# A nanobody against a mycobacterial winged helix protein

A surface made of helix, strand and loop poses a mixed chemical problem. A binder must cover its nonpolar side chains while supplying partners for the polar groups that lose their water alongside them. The target here is the DprA winged helix domain-containing protein of Mycobacterium sp. 1245111.1, and the binder is a nanobody. All structures and binding effects described here are computed, not measured.

Target sequence: MAGSRRTGCAKQGEPMSTSANGDELGAQVLNLLQAKDQPLGSILRALAAQGVSRAVASNTIDTLIHQGRIVVTDQRRVQLVRNQPAEAAG

Starting nanobody: EVQLVESGGGLVQAGGSLRLSCAASGRDGIINSVGWFRQAPGKERTFVARIVLFFGRQYYADSVKGRFTISRDNAKNTVYLQMNSLKPEDTAIYYCAANVILPDGGLITYWGQGTQVTVSS

Backbone model:
């Protein structure tokens, strides 16, 4: 019976603490928005209270905008995207 | 209404470079992001790159990473796509698109008319 270890691959195959922070932060922002829009400042303060750096919080917001999950209004409120955007068709 | 005008397309040899421009005008709402998409003959329109204007993060399709760079000139309300190391497979009509949140809260996408890029082998 031959045994072998996968120690090196296991560390890279479980990036939960590093990768999960990014994915979990996005999910947390979406959860905060489920009931209503939130001021952007409220979202940023909630992330800062968890020790999230400004760079990571900014990336989280922009990534959610890129993914089409949220928008930011001219009043700096964050809204969930619940429907696909309309298109300005001719 | 937001109007988008693309420019900078043309014919270029493989390995060459082009810079596309997308000039935005109009004042209906807040632009959240600007992206580039392309459509080759007989194919569906596909994502190329996006810049999110709130914090400026940039996103790319895997097929163009390392070769294309999206950027913004806030003073000119213009977004650019620098295309380097062009391949014949990059041949397409390139469209600029803006995702805009309107004053009433509606989300709408505006599209430009497109600019042709042709890469000869």

Numbering runs sequentially along each chain and follows no antibody scheme. The nanobody's CDR2 loop lies on the target helix spanning S58 to H66, CDR1 meets target V71, V72 and D74, and CDR3 extends to the target loop from P85 to A88. Each mutant is compared with the parent, the best design so far.

## The CDR3 loop and the helix face

Binder I108 rests against target A86, E87 and A88. Shortening it, in I108V, is predicted to be harmless but no gain, so the parent stays. Valine touches only A86, which suggests that the other contacts contribute little.

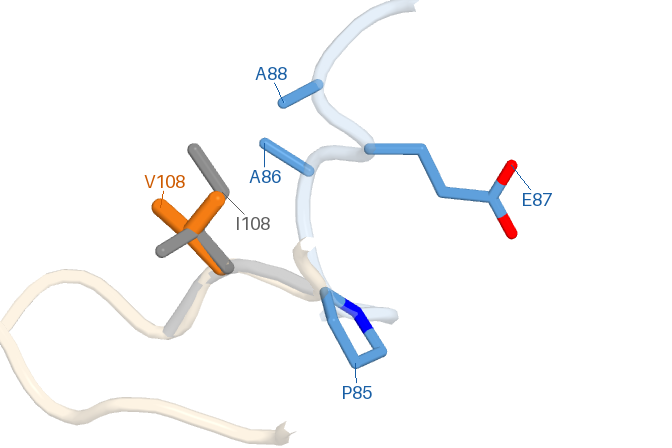
I108V beside target P85, A86, E87 and A88, with the old side chain gray, the new one orange and target residues blue. These views use one predicted model apiece and draw its polar contacts as dashes; the text goes by what most predictions agree on, which may be fewer bonds.

F55R replaces a CDR2 ring that lies on target S58, I61 and D62, at a residue whose backbone hydrogen-bonds to D62. The modelled interaction gets far weaker. No reliable binding arrangement emerges; although arginine could in principle pair with D62, its charge probably suits the nonpolar I61 poorly.

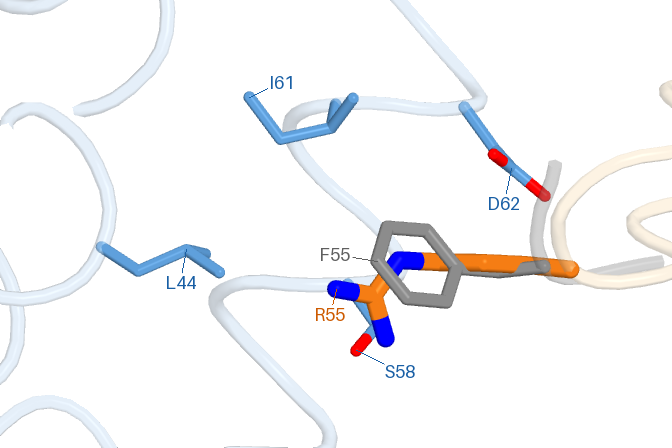
F55R laid onto the parent's pose, with target L44, S58, I61 and D62.

G105P alters a CDR3 glycine that only grazes target Q79. This mutant is predicted to bind more weakly. Proline makes no lasting contact, and binder N32 loses its hydrogen bond to the target V72 backbone, while binder W111 gains one to target E87. Proline's restricted backbone may reshape the loop and shift the fit elsewhere.

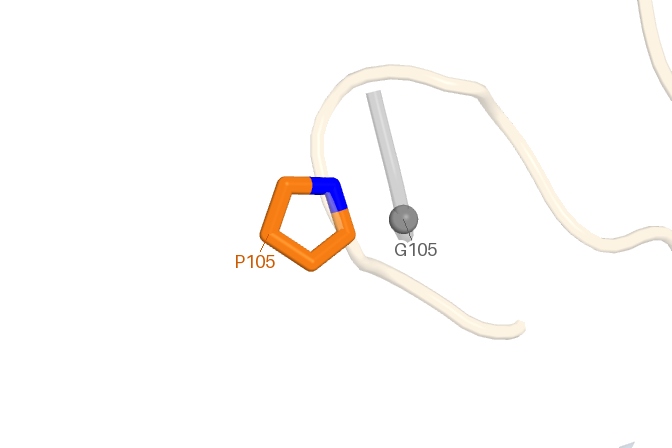
G105P, with no target residue near enough to be drawn.

Binder Y59 leans on target T63 and H66, hydrogen-bonding to the T63 side chain and the backbone of D62 and T63. Y59M is predicted to be very harmful, leaving no dependable model of the complex. Methionine offers neither ring nor hydroxyl, and presumably cannot replace this combination of packing and polar bonding.

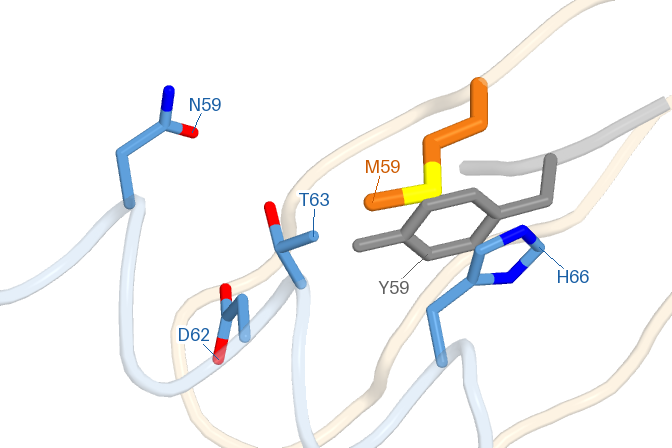
Y59M with target N59, D62, T63 and H66.

R50Y changes a CDR2 arginine that lies against target H66 and hydrogen-bonds to both its side chain and its backbone. Predicted binding is much weaker, and the nanobody's placement becomes uncertain. A rigid phenol probably cannot reproduce the reach and donor geometry of arginine.

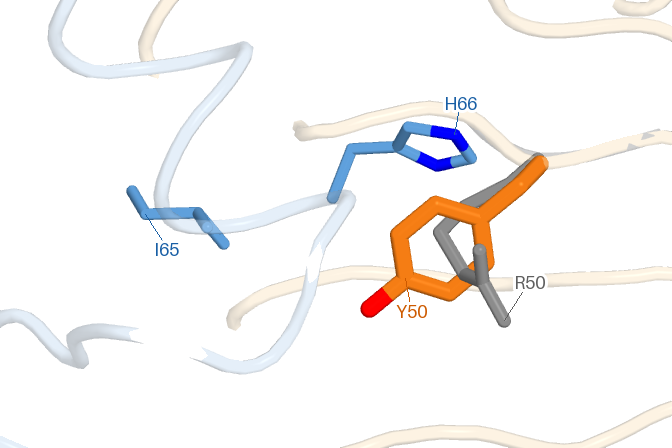
R50Y laid onto the parent's pose, with target I65 and H66.

F55W puts a larger aromatic ring where the binder's phenylalanine meets target S58, I61 and D62. The modelled interaction weakens greatly, and no well-defined complex results. Together with F55R, this suggests a site fitted to phenylalanine's size and shape, where aromatic character alone is insufficient.

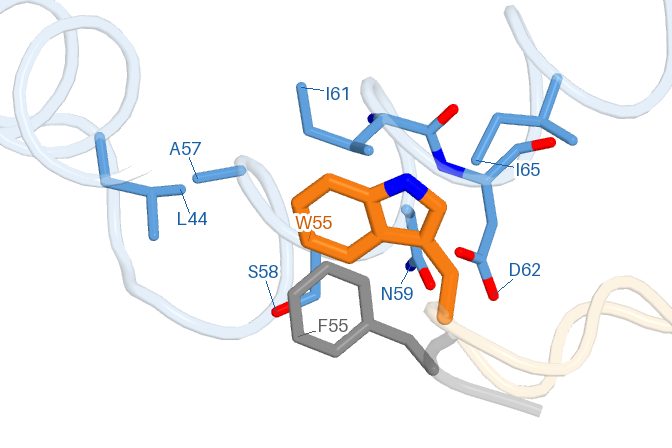
F55W laid onto the parent's pose, with target L44, A57, S58, N59, I61, D62 and I65.

R50L exchanges the arginine that holds target H66 for a shorter hydrocarbon. The mutant is predicted to bind far more weakly, and the starting design remains the parent. The complex cannot be modelled with confidence. Leucine and tyrosine both lack the guanidinium group, whose hydrogen bonds are the likely requirement.

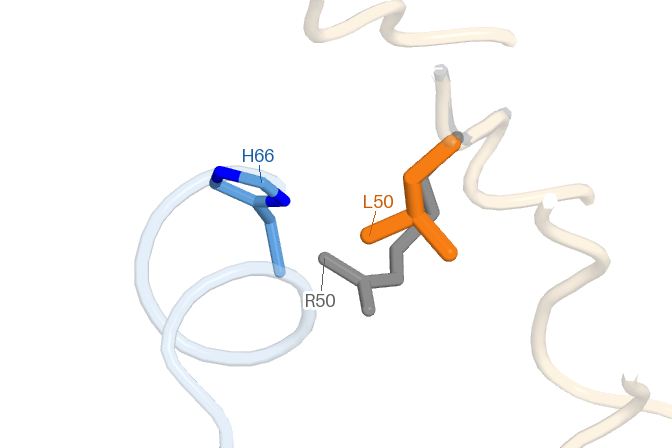
R50L laid onto the parent's pose, with target H66.

## The strand and its flanking surfaces

In CDR1, N32 touches target V71 and hydrogen-bonds to the V72 backbone; N32Q lengthens it by a methylene. The modelled interaction gets stronger, and this mutant becomes the parent. Glutamine makes the same contacts, so they do not explain the gain, though its extra reach may allow a less strained hydrogen bond.

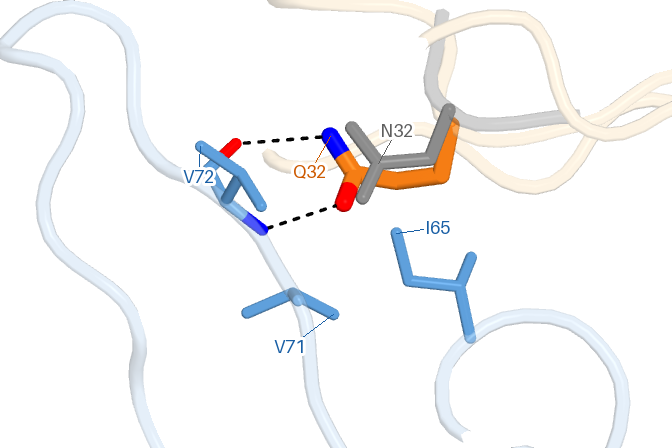
N32Q with target I65, V71 and V72.

On this parent, I108V again trims the side chain lying along target A86, E87 and A88. Predicted binding is essentially unchanged, and isoleucine is retained. Valine now touches A86 and A88, and binder W111 gains a hydrogen bond to E87. The missing methyl group seems dispensable in either background.

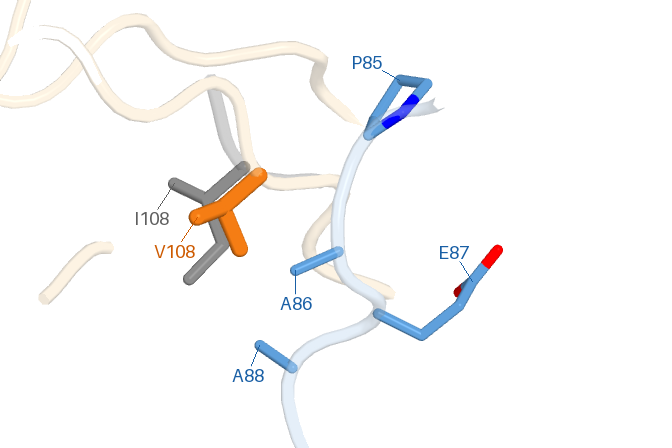
I108V with target P85, A86, E87 and A88.

Y59M is also repeated, removing the tyrosine that engages target D62, T63 and H66. The modelled interaction gets far weaker, again without a trustworthy arrangement of the partners. Glutamine at the strand apparently cannot compensate for this loss at the helix.

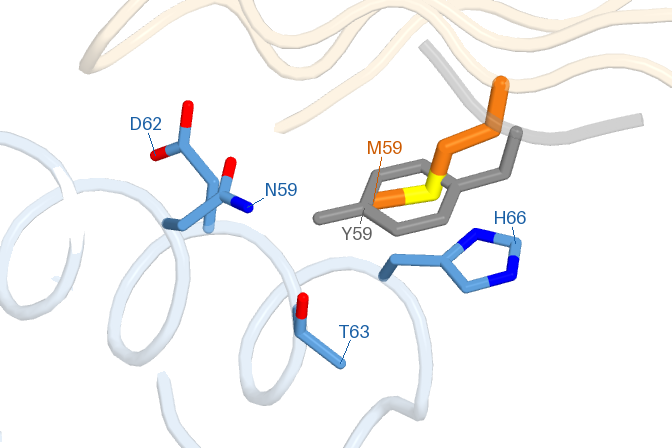
Y59M beside target N59, D62, T63 and H66.

I30V shortens the CDR1 residue that touches target D74, just beyond the strand. The mutant is predicted to bind more tightly and is carried forward. Valine keeps the D74 contact; binder W111 gains a hydrogen bond to target E87, while binder I108 leaves A86 and E87. That bond also appears in mutants that bring no gain, so the contacts offer no clear explanation.

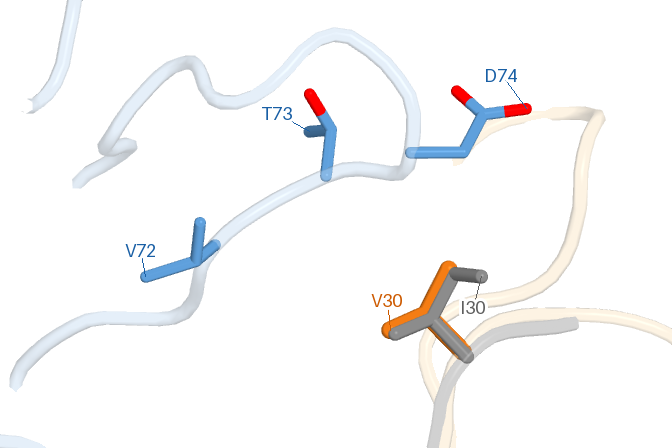
I30V with target V72, T73 and D74.

Binder L107 sits among target V71, V81 and P85, with its backbone hydrogen-bonded to that of A86. L107Q is predicted to be harmful. Glutamine keeps all these contacts, but placing an amide among nonpolar groups probably carries a desolvation cost. Elsewhere, binder F54 trades target I65 for L40 and R76, and binder I108 regains target A86.

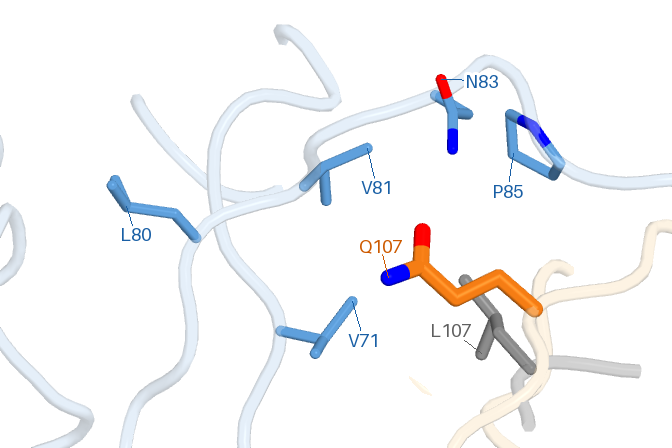
L107Q with target V71, L80, V81, N83 and P85.

Q32L removes the amide from the binder residue that touches target V71 and bonds to the V72 backbone. The modelled interaction gets much weaker, and the nanobody has no clearly defined position. Leucine might cover V71, but its side chain cannot hydrogen-bond to the strand, which is the likely fault.

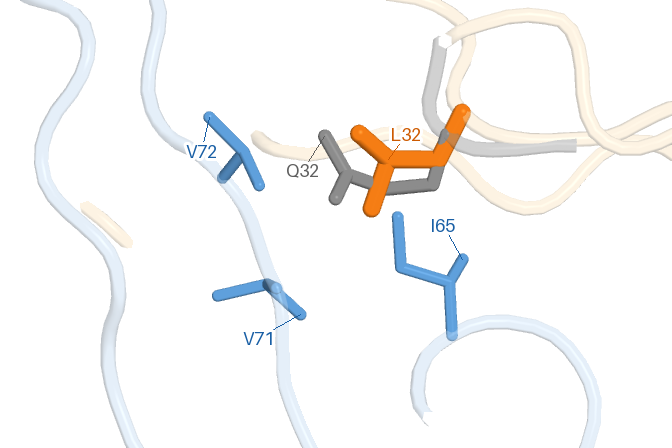
Q32L with target I65, V71 and V72.

Q32V places a shorter, branched side chain at the same contact with target V71 and V72. It is predicted to be very harmful, yielding no convincing complex, so glutamine stays. Both amides tried here support the modelled complex and neither hydrocarbon does, which points to the hydrogen bond as the essential feature.

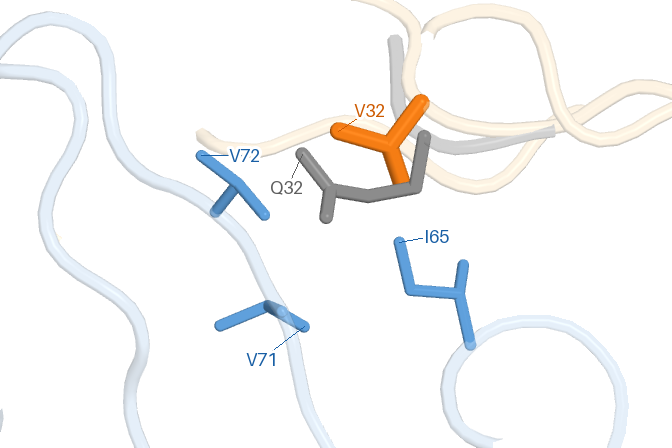
Q32V laid onto the parent's pose, with target I65, V71 and V72.

## CDR2 along the helix

Y59V puts a small aliphatic residue in place of the tyrosine spanning target D62, T63 and H66. The mutant is predicted to bind far more weakly and is dropped. Valine retains only the H66 contact, and new contacts from binder F54 to target L40 and binder I108 to target A86 do not compensate. As with methionine, the lost hydrogen bonds and ring surface are the probable cause.

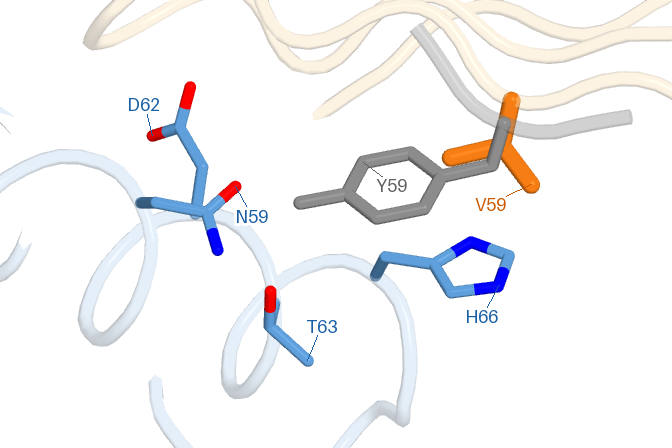
Y59V with target N59, D62, T63 and H66.

Binder F54 bridges target I65 on the helix and V72 on the strand. F54L is predicted to be helpful and is kept. Leucine holds I65 and exchanges V72 for target L40, while binder I108 recovers target A86 and E87. A branched aliphatic side chain may fit between L40 and I65 more comfortably than a flat ring.

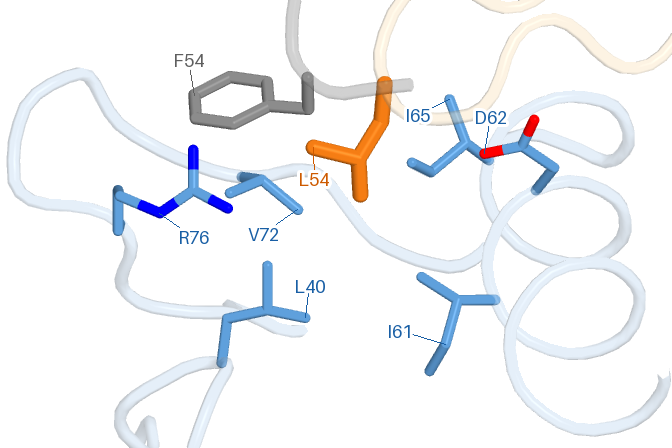
F54L with target L40, I61, D62, I65, V72 and R76.

## The whole interface

The best design carries I30V, N32Q and F54L. Its interface is modelled with confidence, and it is predicted to bind far more tightly than the starting nanobody.

Final nanobody: EVQLVESGGGLVQAGGSLRLSCAASGRDGVIQSVGWFRQAPGKERTFVARIVLLFGRQYYADSVKGRFTISRDNAKNTVYLQMNSLKPEDTAIYYCAANVILPDGGLITYWGQGTQVTVSS

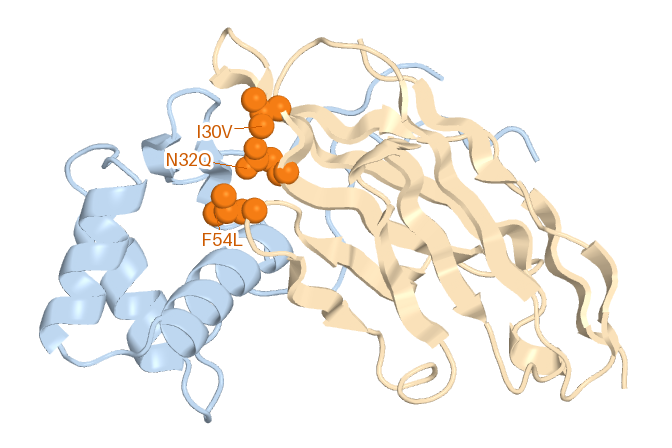
The final complex, with the target pale blue, the binder pale orange and the side chains that differ from the start as orange spheres.

At the target helix, the predictions favor binder R50 bonded to target H66, binder Y59 bonded to target D62 and T63, and binder F55 against target I61. Every replacement tried at these positions is predicted to be very harmful, even the aromatic exchange F55W. At the strand, they favor an amide at binder position 32, glutamine over asparagine, to meet the target V72 backbone.

Around these anchors, the predictions favor modest aliphatic side chains on the binder: valine at 30, leucine at 54 and 107, and either isoleucine or valine at 108. They argue against proline at 105, against polar or charged groups on the nonpolar contacts at 55 and 107, and against nonpolar replacements for side chains that hydrogen-bond to the target's backbone.